# Notebook: Nanobody Edits Against a MoaD/ThiS Family Protein

The target is a MoaD/ThiS family protein from Bacillota, and the binder is a nanobody; residues are numbered sequentially along each chain.

Target sequence: MNITVKLYSVFRLEYDNYNSYNGEKGLKVDLDRNSTILDLLRMLKIDPQRVSLVRVNERIVKDYNSILSSGDTIELFPFFGGG

Starting nanobody: QVQLVESGGGPVEAGGSLRLSCAASGRFASNYNRAWFRQAPGKEREFLSVLYSRSGTPSIADSVKGRFTMSRDPAKITVYLQMNGLKPEDTAVYYCAARVNVDEDYHDNEGAYHDWGQGTQVTVSS

Every structure and every binding outcome in these notes is computed; none has been measured.

1. The first mutant carries D105E and H114L, both in CDR3. In the parent, here the starting nanobody, D105 forms a salt bridge with the target's K25, and H114 packs against the target's Y15. According to the prediction, the two edits make the binder better at holding the target. E105 keeps the salt bridge. L114 still packs on Y15, and its backbone now hydrogen-bonds to target K45. Leucine's greasy side chain probably suits the tyrosine, though the edits are not separated. Both carry forward.

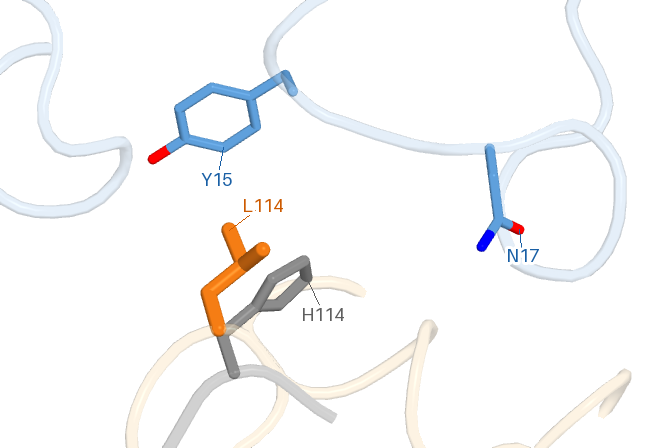
Close-up of H114L near target residues Y15 and N17, with the old side chain in gray, the new one in orange and the target in blue. The close-ups each come from a single predicted structure, whose polar contacts are dashed; some don't hold up in repeat predictions, and the text doesn't count them.

2. This mutant combines F28K in CDR1 with Y106Q in CDR3. F28 packs among the target's L31, D32, S35, D39 and M43, while Y106 lies against target N19 and S20. Recognition of the target is predicted to be far poorer than in the parent. The model finds no reliable placement for the mutant, so there are no new contacts to read. One plausible factor is the loss of two aromatic side chains that both touch the target. The parent stands.

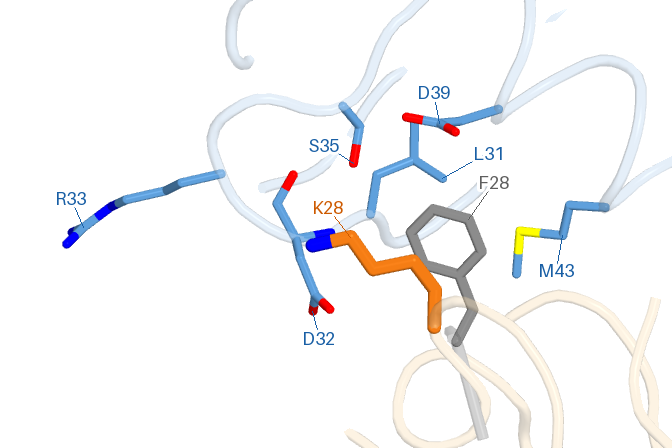
Close-up of F28K, laid onto the earlier design's pose, with target residues L31, D32, R33, S35, D39 and M43.

3. Four edits come together: R27H, F28W and Y32Q in CDR1, and R54S in CDR2. R27 forms a salt bridge with target D39, F28 sits in the contacts just described, and Y32 packs on target M43. R54 pairs with target D30 and hydrogen-bonds to target N2. Under these edits, predicted binding is worse. H27 and S54 have no lasting contact with the target; W28 shifts towards D39, R42 and M43, and Q32 stays on M43. Losing two salt bridges to acidic residues is a likely cause. The parent stands.

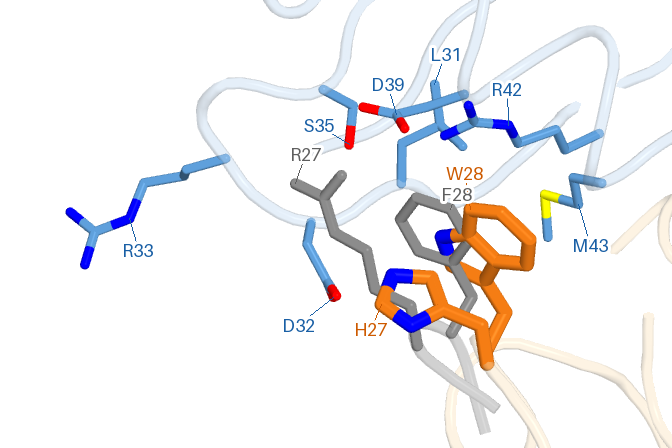
Close-up of F28W and R27H with target residues L31, D32, R33, S35, D39, R42 and M43.

4. The edits are R27S, N31H and Y32I in CDR1, plus A112N in CDR3. R27 again pairs with target D39, and Y32 packs on M43. N31 packs on target D30 and hydrogen-bonds to D30 and D32, while A112 only grazes S20. Against the target, this mutant is predicted to perform worse than the parent. H31 keeps its hydrogen bonds and widens its packing, and N112 gains a hydrogen bond to S20. But S27 and I32 make only marginal contact, and F28 loses its packing on D32 and D39. The missing charge pair at position 27 may outweigh the gains. No edit is kept.

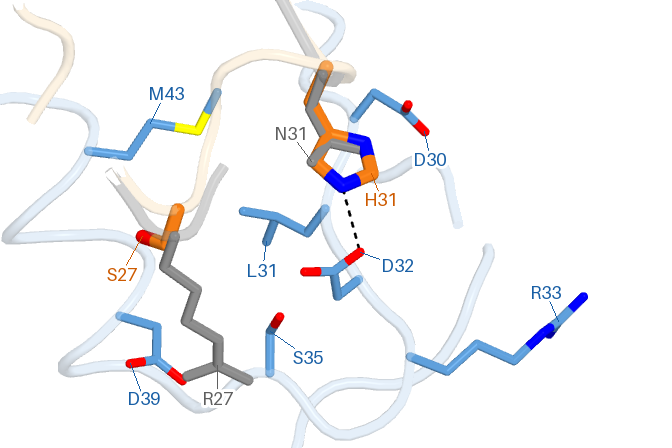
Close-up of N31H and R27S with target residues D30, L31, D32, R33, S35, D39 and M43.

5. Both edits, R99I and N101A, are in CDR3. R99 is only marginally near target S20; N101 packs on L27, and its side chain hydrogen-bonds to the backbone of K28. The double mutant's binding is predicted to be far weaker than the parent's. No dependable pose emerges. Alanine cannot replace the asparagine's side-chain hydrogen bond, which may contribute, but the result belongs to the pair. The parent stands.

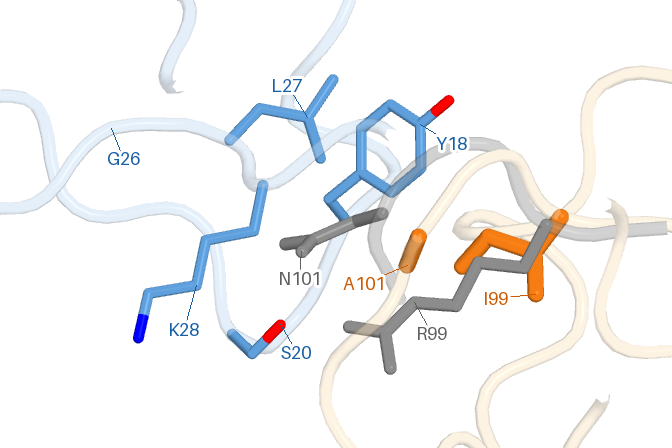
Close-up of N101A and R99I with target residues Y18, S20, G26, L27 and K28.

6. Two neighbours in CDR3 change, G111N and A112L. In the parent, G111 lies at the edge of contact with target N17, and A112 does the same with S20. Set against the parent, the mutant shows predicted binding that is about the same. N111 stays marginal, near D16 and N17, while L112 now packs on N17. A greasy side chain on a polar asparagine probably earns little. The edits are not carried forward.

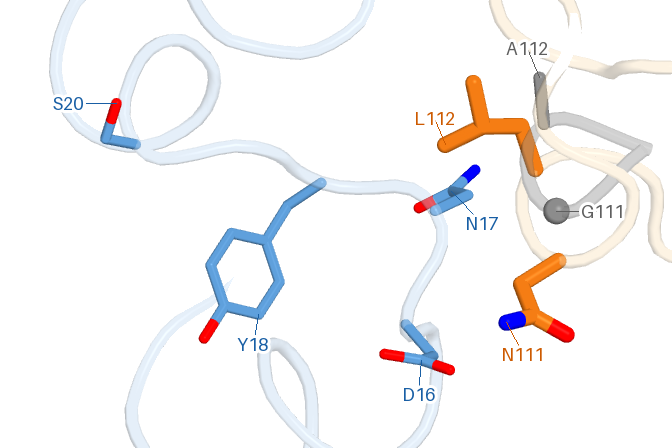
Close-up of A112L and G111N with target residues D16, N17, Y18 and S20.

7. The edits are N31R in CDR1 and V102Y, A112Y and D115Q in CDR3. N31 contacts target D30 and D32, and V102 pairs backbone to backbone with K28 and packs on it. A112 barely reaches S20, and D115 forms a salt bridge with K45. According to the prediction, this mutant is far worse at holding the target. Its pose cannot be trusted, so the new contacts are unknown. Neutral glutamine cannot keep the charge pair with K45, one possible reason among four edits. The parent stands.

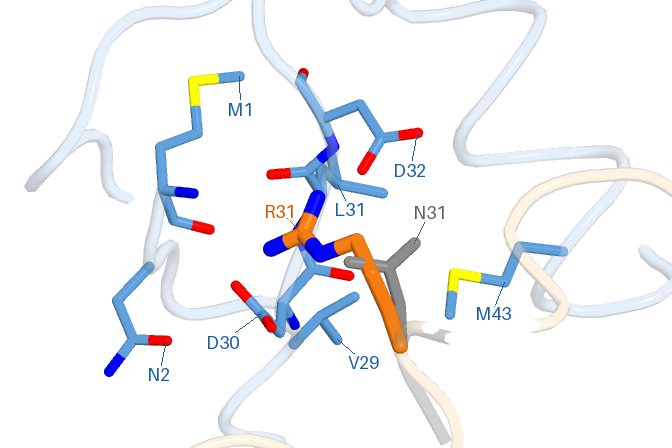
Close-up of N31R, laid onto the earlier design's pose, with target residues M1, N2, V29, D30, L31, D32 and M43.

8. N31E in CDR1 is paired with L114P in CDR3. N31 hydrogen-bonds to the target's D30 and D32; L114 packs on Y15, and its backbone hydrogen-bonds to K45. Recognition of the target is predicted to be far poorer than in the parent. Again the model settles on no reliable pose. A glutamate beside two target aspartates would be expected to meet repulsion, though L114P may matter as much. The parent stands.

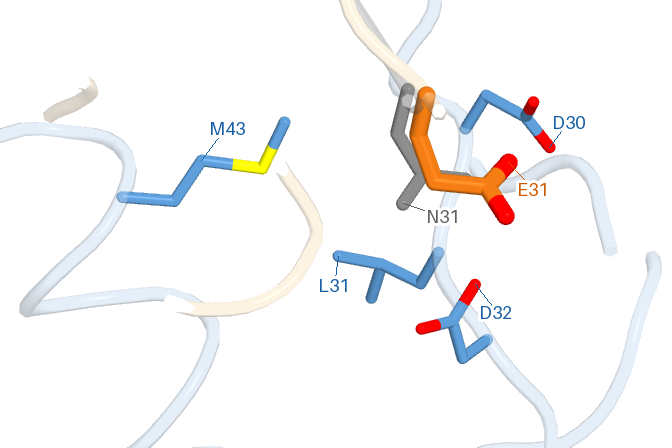
Close-up of N31E, laid onto the earlier design's pose, with target residues D30, L31, D32 and M43.

9. The edits are F28Q in CDR1, Y52N in CDR2, and N101A and H107R in CDR3. F28 packs on target L31, D32, S35, D39 and M43; N101 touches L27 and the backbone of K28; Y52 and H107 have no steady contact. Under these edits, predicted binding is better. Q28 still packs on L31, D32 and M43, and adds hydrogen bonds to S35 and the backbone of D32. A101 keeps only the packing on L27, and N52 and R107 remain without steady contact. Glutamine's polarity probably suits this mixed surface. All four edits carry forward, with their shares unresolved.

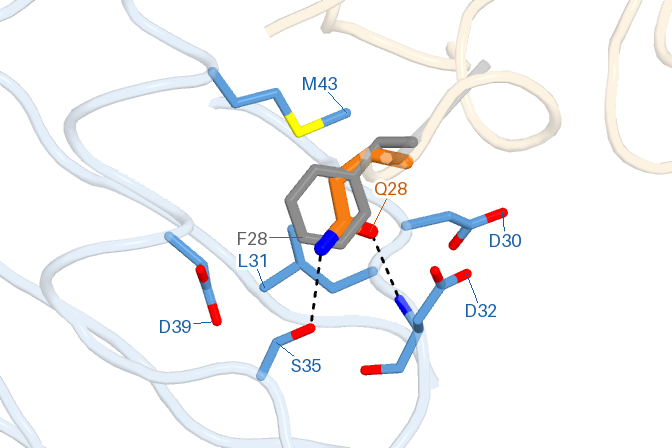
Close-up of F28Q with target residues D30, L31, D32, S35, D39 and M43.

10. This mutant has Q28F in CDR1 and L114I in CDR3. Q28 has the contacts just listed, and L114 now packs on target K45 while its backbone hydrogen-bonds there. Against the target, the mutant is predicted to perform far worse than the parent. F28 packs on D39, R42 and M43, and I114 is left with marginal contact at M43 and K45. Phenylalanine cannot replace the glutamine's hydrogen bonds, a likely part of the loss. Q28 and L114 stay.

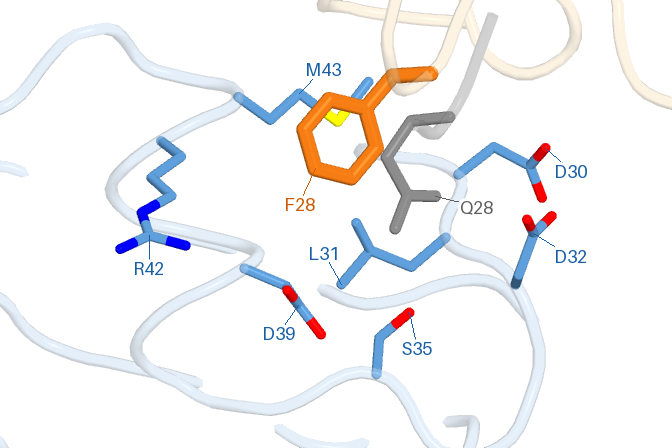
Close-up of Q28F with target residues D30, L31, D32, S35, D39, R42 and M43.

11. N109Y and L114H both fall in CDR3. N109 has no steady contact, and L114 holds K45 as before. The double mutant's binding is predicted to be weaker than the parent's. Y109 gains packing on target Y18, and H114 still packs on K45 but without the backbone hydrogen bond. Nearby, V102 loses its backbone pairing with K28, which may cost more than the new aromatic contact returns. The parent stands.

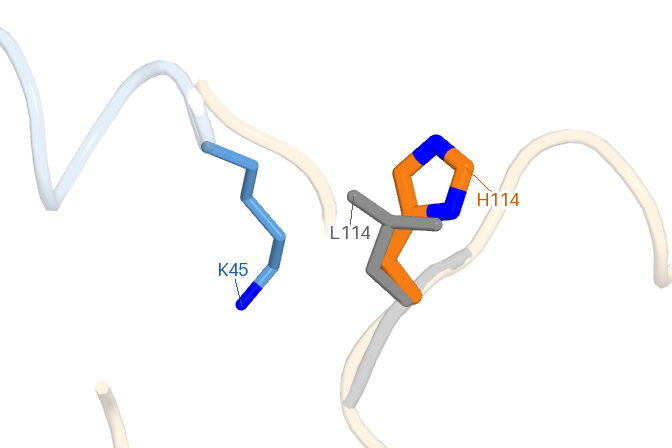
Close-up of L114H, with the old binder laid onto the new pose, and target residue K45.

12. R99L and E104D are also CDR3 edits. R99 only grazes target S20, and E104 has no steady contact. Set against the parent, the mutant is predicted to be superior. L99 brushes N19, D104 still touches nothing steadily, and some packing by R54 and V100 disappears. These contacts do not explain the gain. Both edits carry forward.

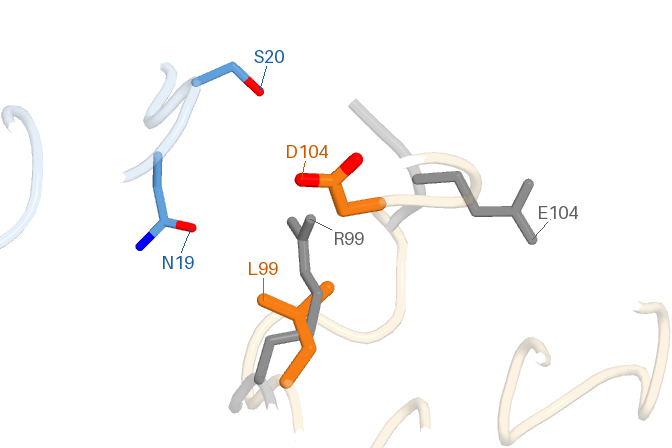
Close-up of R99L and E104D with target residues N19 and S20.

13. The edits are R54E in CDR2 and D103L in CDR3. R54 forms a salt bridge with target D30, and D103 packs on K28. According to the prediction, the pair makes the binder far worse at holding the target. No trustworthy pose is available. Both edits remove a charge opposite to that of the target residue it touches, which plausibly hurts. The parent stands.

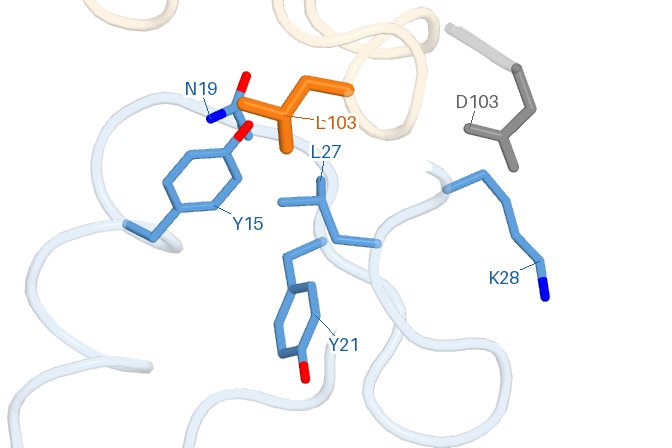
Close-up of D103L, laid onto the earlier design's pose, with target residues Y15, N19, Y21, L27 and K28.

14. V102R and L114I change two CDR3 positions. V102 pairs with the backbone of target K28 and packs on K28 and D30; L114 packs on L44 and K45. Recognition of the target is predicted to be far poorer than in the parent. Yet R102 keeps those contacts and adds a salt bridge with D30 and a hydrogen bond to N2. I114 loses L44 but regains a backbone hydrogen bond to K45. The contacts do not account for so large a drop. The parent stands.

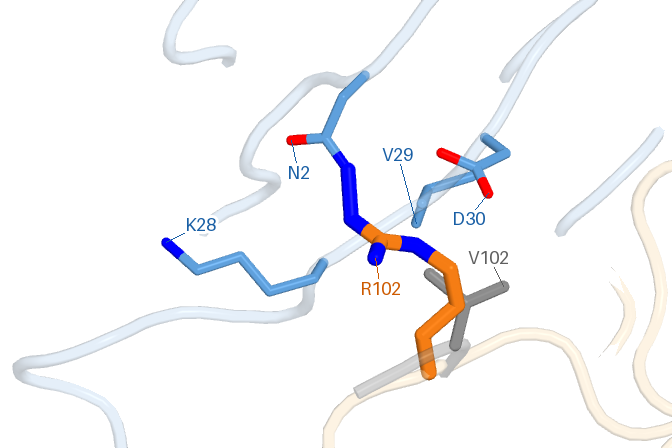
Close-up of V102R with target residues N2, K28, V29 and D30.

15. Four edits combine: R27K, N31S and Y32L in CDR1, and D115E in CDR3. R27 pairs with target D39, N31 packs on D30 and L31 and hydrogen-bonds to D32, Y32 packs on M43, and D115 pairs with K45. Under these edits, predicted binding is far worse. Even so, all four replacements reproduce the old contacts, and K27 adds packing on D39. The contact picture offers no explanation. The parent stands.

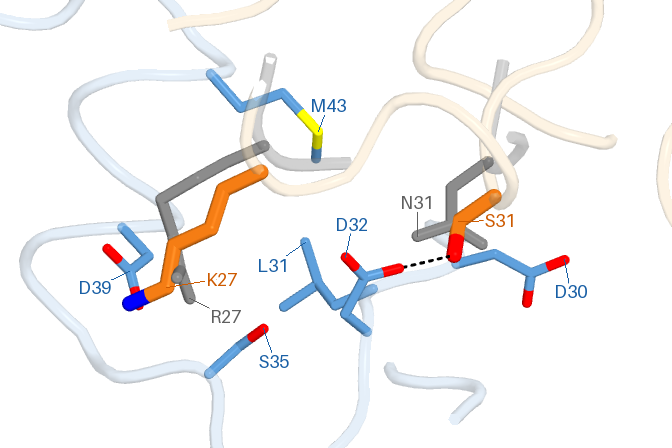
Close-up of N31S and R27K with target residues D30, L31, D32, S35, D39 and M43.

16. Q28L in CDR1 joins D115Y in CDR3. Q28 packs on target L31, D32 and M43 and hydrogen-bonds to D32 and S35; D115 pairs with K45. Against the target, the mutant is predicted to perform far worse than the parent. The binder shifts on the surface: L28 keeps only M43, Y115 packs on K45, and N31 leaves D30 and L31. Leucine cannot make the glutamine's side-chain hydrogen bonds, and tyrosine carries no charge for K45. The parent stands.

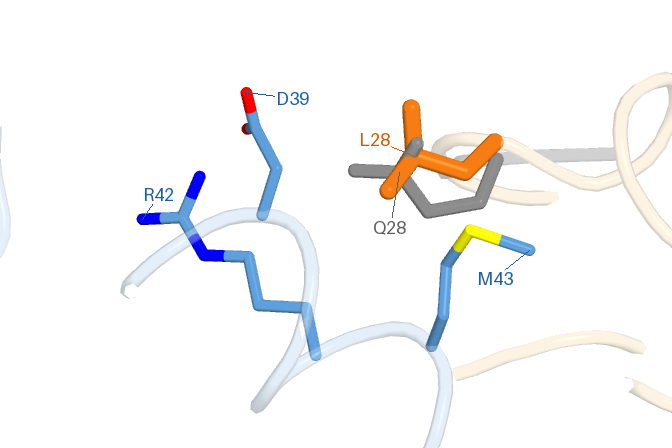
Close-up of Q28L, with the old binder laid onto the new pose, and target residues D39, R42 and M43.

17. The edits are R27K and Y32K in CDR1, with L99V and D103T in CDR3. R27 pairs with target D39, Y32 packs on M43, L99 brushes N19, and D103 packs on K28. The mutant's binding is predicted to be far weaker than the parent's. No reliable pose supports a contact comparison. Threonine removes the negative charge beside K28, a possible contributor among four edits. The parent stands.

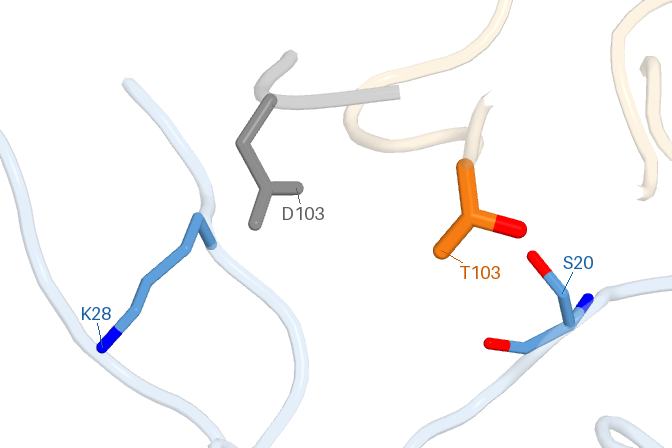
Close-up of D103T, laid onto the earlier design's pose, with target residues S20 and K28.

The best design overall is the mutant from entry 12, which combines the edits kept in entries 1, 9 and 12. It is predicted to bind far better than the starting nanobody.

Final nanobody: QVQLVESGGGPVEAGGSLRLSCAASGRQASNYNRAWFRQAPGKEREFLSVLNSRSGTPSIADSVKGRFTMSRDPAKITVYLQMNGLKPEDTAVYYCAALVAVDDEYRDNEGAYLDWGQGTQVTVSS

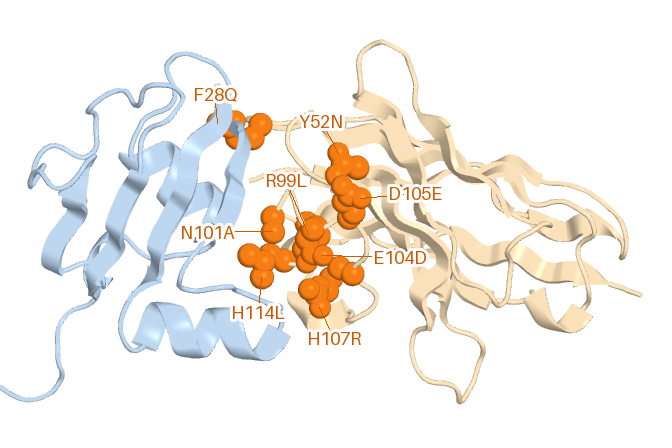
The whole final complex, with the target in pale blue, the binder in pale orange and the side chains that differ from the start as orange spheres.

What this target wants, as far as the predictions go, is a binder whose charges and polar groups match its own. In CDR1, they favor arginine at 27 facing target D39; histidine, serine and lysine all appear only in losing mutants, even where lysine keeps the salt bridge. Position 28 favors glutamine, which can both pack and hydrogen-bond around D32 and S35. N31 suits the stretch from D30 to D32, and Y32 suits M43; no replacement tried at either belongs to a winning mutant.

In CDR2, R54 should stay positive to face D30. In CDR3, the predictions favor a compact valine at 102 alongside K28, an acidic residue at 103 near K28, leucine at 114, and aspartate at 115 facing K45. Position 101 tolerates alanine in the final design.

The things to avoid are a reversed charge at 54, lost acidity at 103, and bulk at 102. Most of these edits were tried in company, so each lesson is a preference, not an isolated effect. Matching contacts alone is also no guarantee, as entries 14 and 15 show.